Interviewer: The target is a HicB-like antitoxin of toxin-antitoxin system domain-containing protein, or possibly one domain of it: MKFRVIIEMDEDGIFVAECPSLPGCISQGKTRAEALENIKDAAKGYLESLKKHNEPIPPSIYEETVEISA

The starting binder is a 126-residue nanobody: QVQLQESGGGLVQAGGSLRLSCAASERTFSDYAVGWFRQGPGKEREFAAAIIRRPRYTYYADSVKGRFTISRDNDKNTVYLQMNSLKPDDTAVYYCAAVPANKPRGLFFEGNYKYWGQGTQVTVSS

The predicted pose of the binder on its target:
Amino acid sequence: MKFRVIIEMDEDGIFVAECPSLPGCISQGKTRAEALENIKDAAKGYLESLKKHNEPIPPSIYEETVEISA
Amino acid sequence: QVQLQESGGGLVQAGGSLRLSCAASERTFSDYAVGWFRQGPGKEREFAAAIIRRPRYTYYADSVKGRFTISRDNDKNTVYLQMNSLKPDDTAVYYCAAVPANKPRGLFFEGNYKYWGQGTQVTVSS
């Protein structure tokens, strides 16, 4: 099962990772690699929580890139 | 090992405001995601709001969006819940909860939080 992850570094140099298709599924790490590992664990726990509460997994998010002349 | 203490609860008339505080015993509280949950009379405890780093990473239940604002002051090891336009349905015991921010496993689910405060009563009269 695959999920899109957004990772960005905040102003303190901490990497914050979140799954856009799983509201509230977010984690952080001191490095990009650490944040990526932590969001995997967070997503796993999120899916376990959905199952416990008999909630459906939200639909996937589609990602596209667009070119603009600016 | 993190001890959490809520304060700021009380009695308020509908339309009024209160600010709840969640103070932590640990200097590293900034490394925790913090959530507020509430339990009304005869109801199950429900998610209200959560914060992981700062205002950009804040989350709200639909029932409180636009009325409640969560924030944090890392220098004071404190998270705040500003509650405006209060309604009788907001009457509840409000709990703050924390989990290491690198292991939150979903901010909406109370079972994923490791440390909990004792709760503070908010009563909104009509």
């Amino acid at each position: 099962m695959k999920f899109r992850v957004i990772i960005e570094m905040d102003e303190d140099g901490i990497f914050v990772a979140e799954c856009p298709s799983l509201p509230g599924c977010i984690s952080q790490g001191k490095t990009r690699a650490e944040a990526l590992e932590n969001i995997k664990d967070a997503a796993k726990g999120y899916l376990e929580s959905l199952k416990k509460h008999n909630e459906p997994i939200p639909p996937s998010i589609y990602e596209e890139t667009v070119e603009i002349s600016a | 090992q993190v001890q959490l203490q809520e304060s700021g609860g009380g009695l308020v008339q509908a339309g009024g405001s209160l600010r709840l505080s969640c103070a932590a015993s640990e200097r590293t509280f900034s490394d925790y995601a913090v959530g507020w949950f509430r339990q009304g009379p005869g109801k199950e405890r429900e998610f209200a709001a959560a914060i992981i780093r700062r205002p950009r990473y804040t989350y709200y239940a639909d029932s409180v969006k636009g009325r409640f604002t969560i924030s944090r002051d890392n220098d004071k090891n404190t998270v705040y819940l500003q509650m405006n336009s209060l309604k009788p349905d907001d009457t509840a015991v409000y709990y703050c909860a924390a989990v290491p921010a690198n292991k939150p496993r979903g901010l909406f689910f109370e079972g994923n939080y490791k440390y909990w405060g004792q709760g503070t009563q908010v009563t909104v009269s009509s």

Where do the two meet?

Designer: The site spans the target's strand residues Val16, Ile26, Ser27 and Gln28, a loop at Pro23 and Gly24, and a helix carrying Asp41, Tyr46, Glu48, Ser49 and Leu50. An acidic patch includes Glu8, Asp10, Glu11 and Asp12. The nanobody's CDR2 loop faces that patch and the strands, while CDR3 reaches from the strands to the helix. Numbering is sequential along each chain and follows no antibody scheme. All structures and binding effects here are computed predictions, not experimental measurements.

Interviewer: Is predicted binding enhanced by the R54S variant, in CDR2?

Designer: No, it is essentially unaltered. The binder's Arg54 lies against the target's Asp10 and Glu11, forming a salt bridge with Glu11. Serine gives up that bridge but hydrogen-bonds to Asp10. Nearby, the binder's Arg53 shifts from the target's Ile14 and Val16 toward Gln28. These changes may balance out, and the starting design remains the running best.

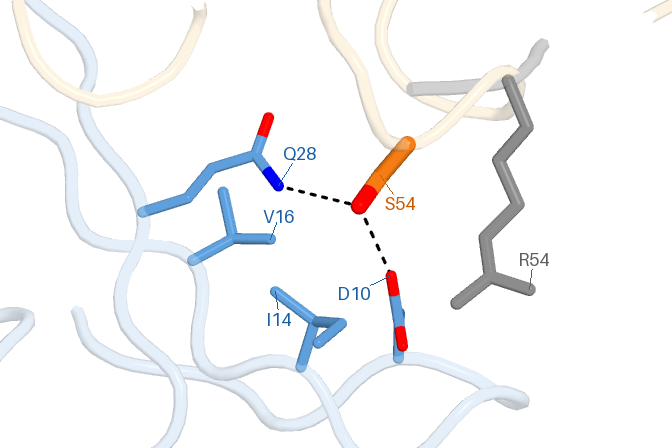
R54S, with the old binder laid onto the new pose, near the target's Asp10, Ile14, Val16 and Gln28; in close-ups the old side chain is gray, the new one orange and target residues blue. These views use one predicted model apiece and draw its polar contacts as dashes; the text follows the consensus of the predictions, so the two can differ.

Interviewer: Is the R54A variant predicted to bind worse than the running best?

Designer: No, it is equivalent. Alanine makes no lasting contact with the target, so nothing replaces the salt bridge. Together with the serine result, that suggests Arg54 contributes little, perhaps because water competes well for exposed charges. Arginine stays.

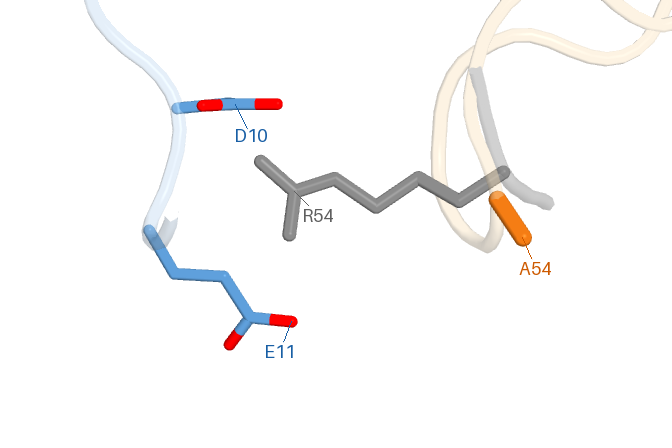
R54A beside the target's Asp10 and Glu11.

Interviewer: Would Y57L, also in CDR2, change predicted binding?

Designer: Yes, it comes out weaker. The binder's Tyr57 rests on the target's Glu8, Val16 and Ile26, and hydrogen-bonds to Glu8. Leucine is hydrophobic but has neither the flat ring nor the hydroxyl, and either loss could matter. The model cannot place this variant reliably, so its new contacts are unknown. Tyrosine is kept.

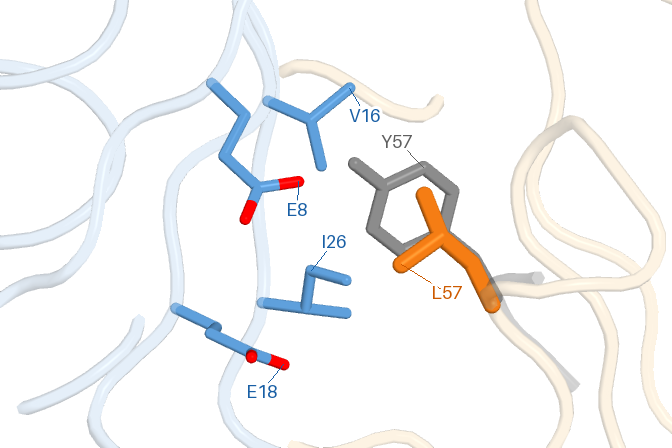
Y57L with the target's Glu8, Val16, Glu18 and Ile26.

Interviewer: In CDR3, does A101E enhance predicted binding?

Designer: No, it diminishes it. The binder's Ala101 sits against the target's Gln28, and its backbone hydrogen-bonds to Ser27 and to the backbone of Gln28. Glutamate adds bulk and negative charge at this close approach to an already acidic target. That may disturb the pairing, though the variant's pose is too uncertain to tell.

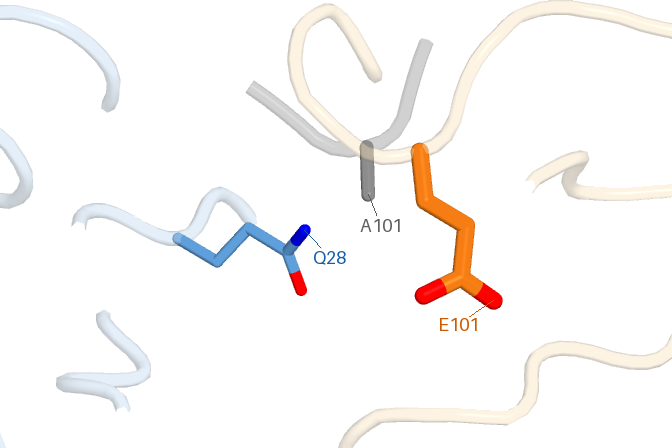
A101E next to the target's Gln28.

Interviewer: Does the model rate K103N worse than the running best?

Designer: No, the two are about level. The binder's Lys103 only grazes the target's Ser27 and Asp41. Asparagine makes a hydrogen bond to Asp41, and the binder's Pro104 gains contact with the target's Ile26, but the backbones of binder residues 101 and 102 lose their bonds to Ser27. It looks like an even trade and is not carried forward.

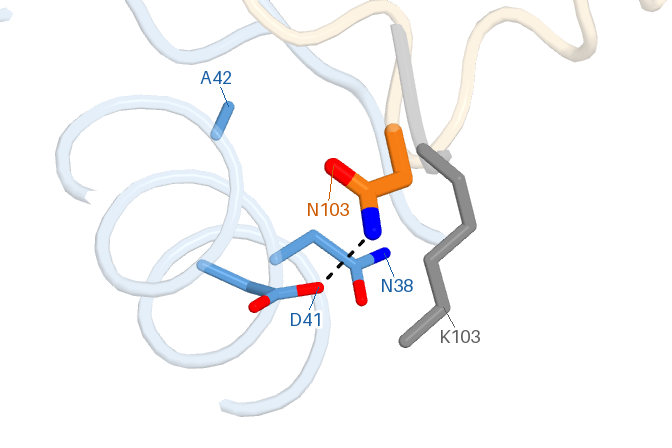
K103N near the target's Asn38, Asp41 and Ala42.

Interviewer: Would A101D be expected to bind any differently?

Designer: Yes, more weakly. Again there is no trustworthy pose to show what becomes of alanine's contacts with the target's Ser27 and Gln28. Aspartate is shorter than glutamate, so trimming the acid does not rescue it. Charge, size or both could be responsible, and Ala101 stays.

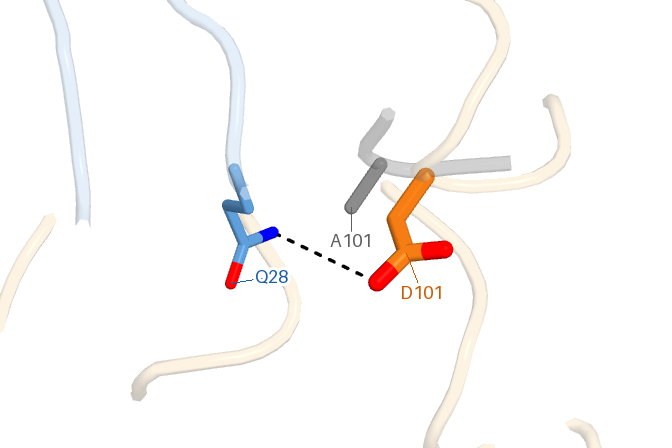
A101D next to the target's Gln28.

Interviewer: Is predicted binding enhanced by N112G, further along CDR3?

Designer: Yes, it is enhanced, and this becomes the running best. The binder's Asn112 hydrogen-bonds to Ser49 on the target's helix, whereas glycine has no persistent contact. The binder's Tyr59 also loses its packing on the target's Gly24 and Ile26. The contacts therefore do not explain the gain. Glycine permits backbone angles that other residues find difficult and might ease the loop's shape, but that is conjecture.

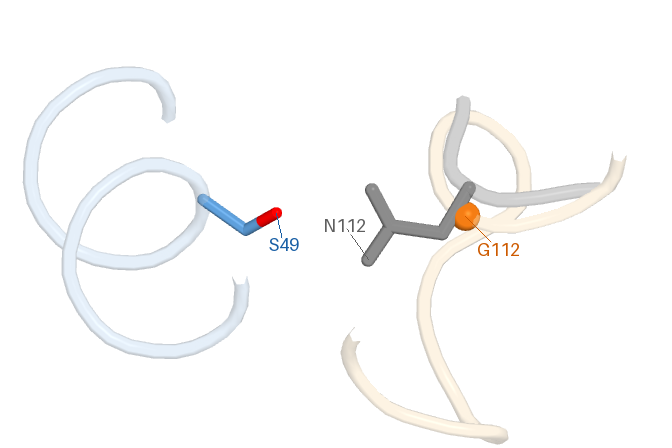
N112G beside the target's Ser49.

Interviewer: With Gly112 in place, is P104N predicted to be worse?

Designer: No, it is equivalent. The binder's Pro104 leans on the target's Ser27, and asparagine instead hydrogen-bonds to the backbone of Ile26. Elsewhere, the binder's Arg54 picks up salt bridges with the target's Glu11 and Asp12, and Tyr59 regains the target's Gly24. The added contacts bring no net benefit, possibly because the loop loses proline's rigidity. The running best is unchanged.

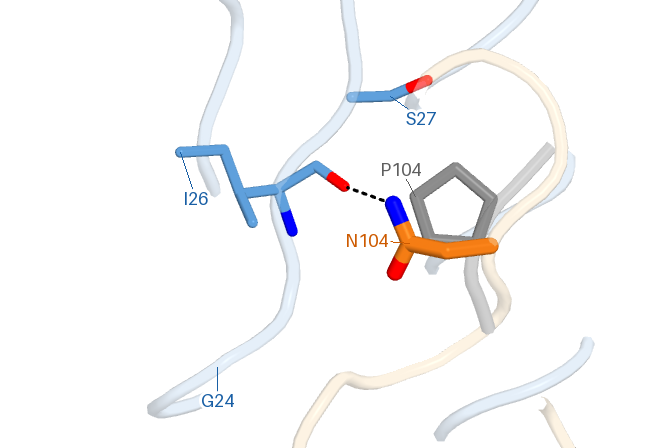
P104N with the target's Gly24, Ile26 and Ser27.

Interviewer: Would F108N, in CDR3, alter predicted binding?

Designer: Yes, it is much stronger, and this is the new running best. The binder's Phe108 presses on the target's Pro23 and Gly24, while asparagine only brushes those residues and Tyr46. The binder's Tyr59 gains a hydrogen bond to the target's Glu18 and contact with Gly24, and Arg54 bridges to the target's Glu11. Asparagine's own contacts hardly account for the gain. Perhaps the bulky ring crowds the target's loop, and a smaller polar residue lets its neighbours settle.

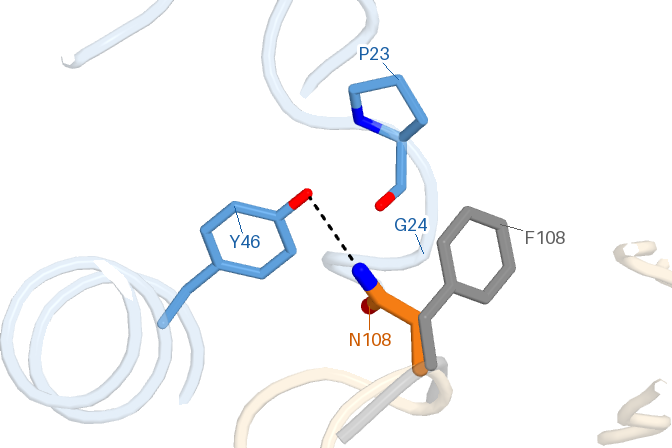
F108N near the target's Pro23, Gly24 and Tyr46.

Interviewer: With Asn108 carried forward too, does F109M enhance predicted binding?

Designer: No, it diminishes it greatly. The binder's Phe109 lies on Tyr46, Ser49 and Leu50 of the target's helix. Methionine touches the same residues, and the binder's Asn108 even gains a hydrogen bond to the backbone of the target's Pro23. Which residues touch cannot explain this drop. A flexible chain may simply fit this surface less well than a rigid, flat ring.

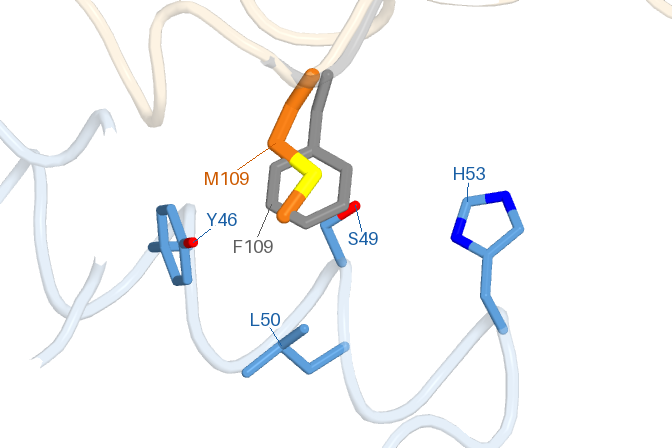
F109M with the target's Tyr46, Ser49, Leu50 and His53.

Interviewer: Is F109W predicted to be worse than the running best?

Designer: Yes, far worse. Tryptophan keeps contact with the target's Ser49 and reaches His53, but loses Tyr46 and Leu50. The binder's Arg105 also loses its hydrogen bond to the backbone of the target's Asp41. Being aromatic is apparently insufficient, and the larger ring system may not fit where phenylalanine sits.

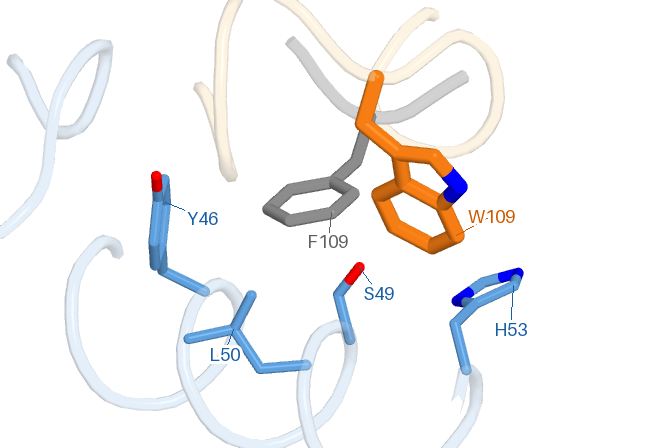
F109W with the target's Tyr46, Ser49, Leu50 and His53.

Interviewer: Would R105N, in CDR3, be expected to bind differently?

Designer: Yes, much more weakly. The binder's Arg105 lies over the target's Gly45, forms salt bridges with Asp41 and Glu48, and hydrogen-bonds to the backbone of Asp41. Asparagine retains only the Gly45 contact, and the binder's Ile52 comes away from the target's Ser27. A short, neutral side chain presumably cannot serve acids set about two helical turns apart.

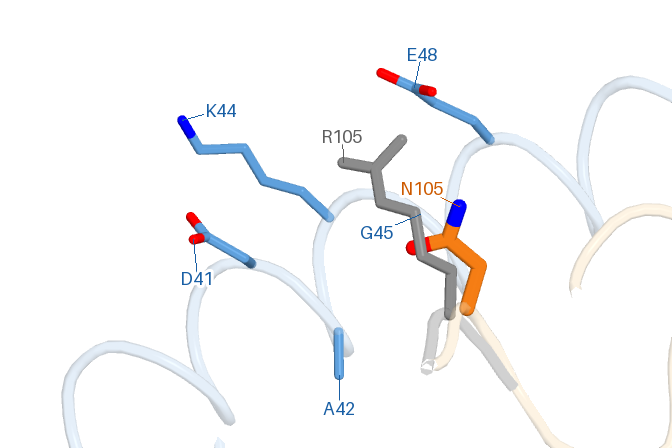
R105N against the target's Asp41, Ala42, Lys44, Gly45 and Glu48.

Interviewer: Is predicted binding enhanced by F109I?

Designer: No, it falls sharply. Isoleucine keeps the target's Tyr46 and Ser49 but misses Leu50, and the binder's Arg105 loses its salt bridge and hydrogen bond to the target's Asp41. With methionine and tryptophan also doing poorly, I infer that this spot needs phenylalanine's particular shape as well as its hydrophobicity. Phe109 stays.

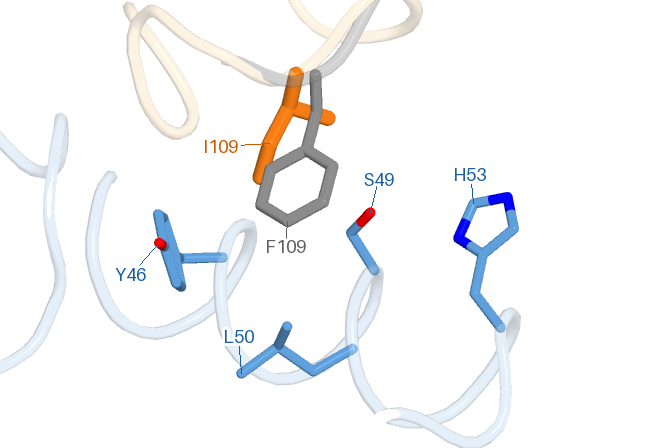
F109I with the target's Tyr46, Ser49, Leu50 and His53.

Interviewer: Does the model rate R105T worse than the running best?

Designer: Yes, it is worse. Like asparagine, threonine touches the target's Gly45 but loses the interactions with Asp41 and Glu48. The penalty is milder, for reasons the contacts do not reveal. Both results suggest that arginine's reach and charge matter here, so it is retained.

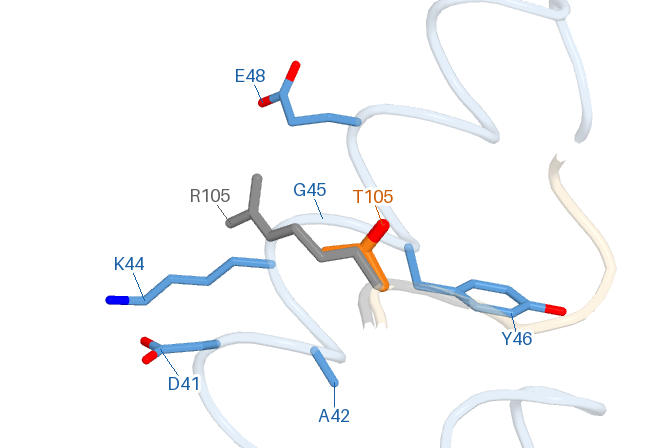
R105T against the target's Asp41, Ala42, Lys44, Gly45, Tyr46 and Glu48.

Interviewer: Would I52Y, in CDR2, change predicted binding?

Designer: Yes, it is stronger, and it becomes the running best. The binder's Ile52 touches the target's Ile26 and Ser27. Tyrosine extends that packing to Val16 and Gln28, and hydrogen-bonds to Gln28 and to the backbones of Ser27 and Gln28. The binder's Arg53 also engages Gln28 and Arg54 bridges to the target's Asp10, although Tyr59 loses its bond to the target's Glu18. A ring tipped with a hydroxyl seems well suited to a strand surface offering both hydrophobic side chains and polar backbone.

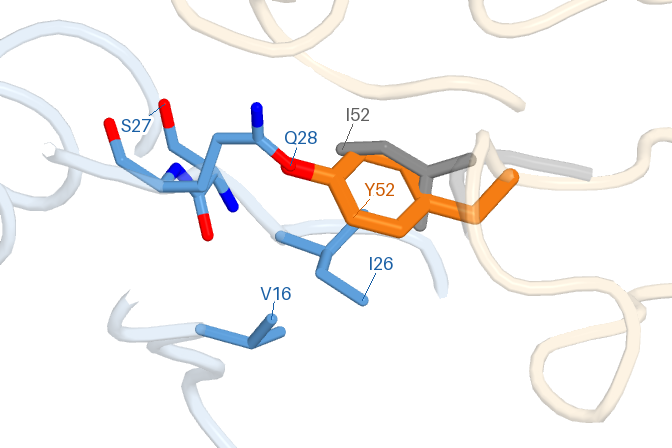
I52Y with the target's Val16, Ile26, Ser27 and Gln28.

Interviewer: Starting from that tyrosine, does Y52S enhance predicted binding?

Designer: No, it is greatly diminished. Serine touches only the target's Ile26, losing the wider packing and the hydrogen bonds to Ser27 and Gln28. It has a hydroxyl too, but probably needs the ring's length and bulk to make use of it. Tyr52 stays.

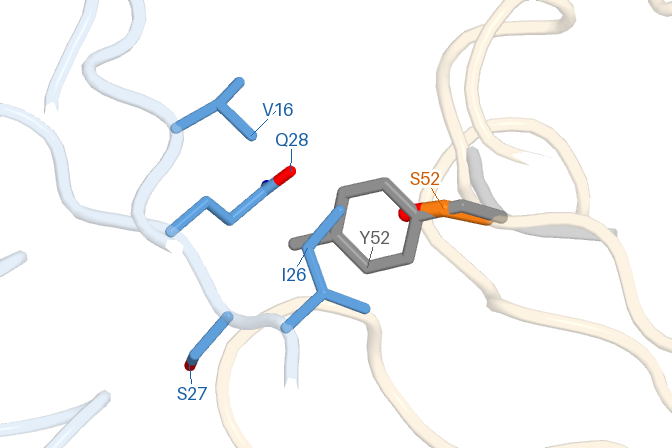
Y52S with the target's Val16, Ile26, Ser27 and Gln28.

Interviewer: With Tyr52 present, is R105N predicted to be worse than the running best?

Designer: Yes, far worse. Asparagine again holds only the target's Gly45, giving up Asp41 and Glu48. The binder's Ala101 and Asn102 also lose contact with the target's Gln28, and Asn102 loses its bond to Ser27. Small gains at the binder's Tyr59 and Leu107 do not compensate, and the improved CDR2 does not appear to make Arg105 dispensable.

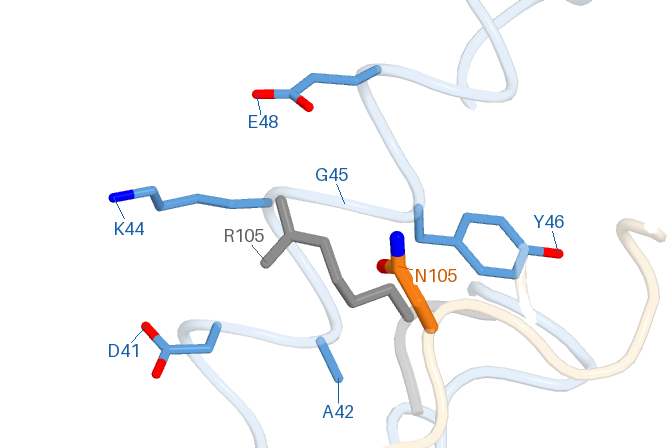
R105N in the Tyr52 design, against the target's Asp41, Ala42, Lys44, Gly45, Tyr46 and Glu48.

Interviewer: Which design is best overall?

Designer: The one carrying the mutations N112G, F108N and I52Y: QVQLQESGGGLVQAGGSLRLSCAASERTFSDYAVGWFRQGPGKEREFAAAIYRRPRYTYYADSVKGRFTISRDNDKNTVYLQMNSLKPDDTAVYYCAAVPANKPRGLNFEGGYKYWGQGTQVTVSS

It is predicted to bind far better than the starting design, and its interface is modelled with confidence. In this complex, the binder's Asn108 packs against and hydrogen-bonds to the target's Tyr46, and Phe109 reaches the target's His53 as well as Tyr46, Ser49 and Leu50.

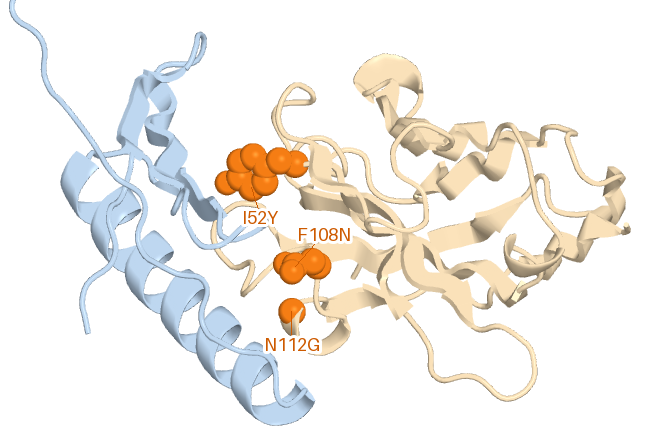
The whole final complex, with the target pale blue, the binder pale orange and side chains that differ from the start as orange spheres.

Interviewer: What does this target want from a binder?

Designer: On the strands around the target's Val16 and Ile26 to Gln28, the predictions favor tyrosines at binder positions 52 and 57, combining broad packing with the ability to hydrogen-bond. On the helix, they favor a long, positive arginine at 105 to span the target's Asp41 and Glu48, and phenylalanine at 109 against Tyr46, Ser49 and Leu50. They also prefer a small polar asparagine over phenylalanine at 108 and glycine at 112, though the reasons are less clear. Binder positions 54, 103 and 104 tolerate the substitutions tried, without gaining from them. The predictions argue against acids at 101, leucine at 57, serine at 52, short neutral residues at 105, and longer, flexible or branched replacements for the phenylalanine at 109.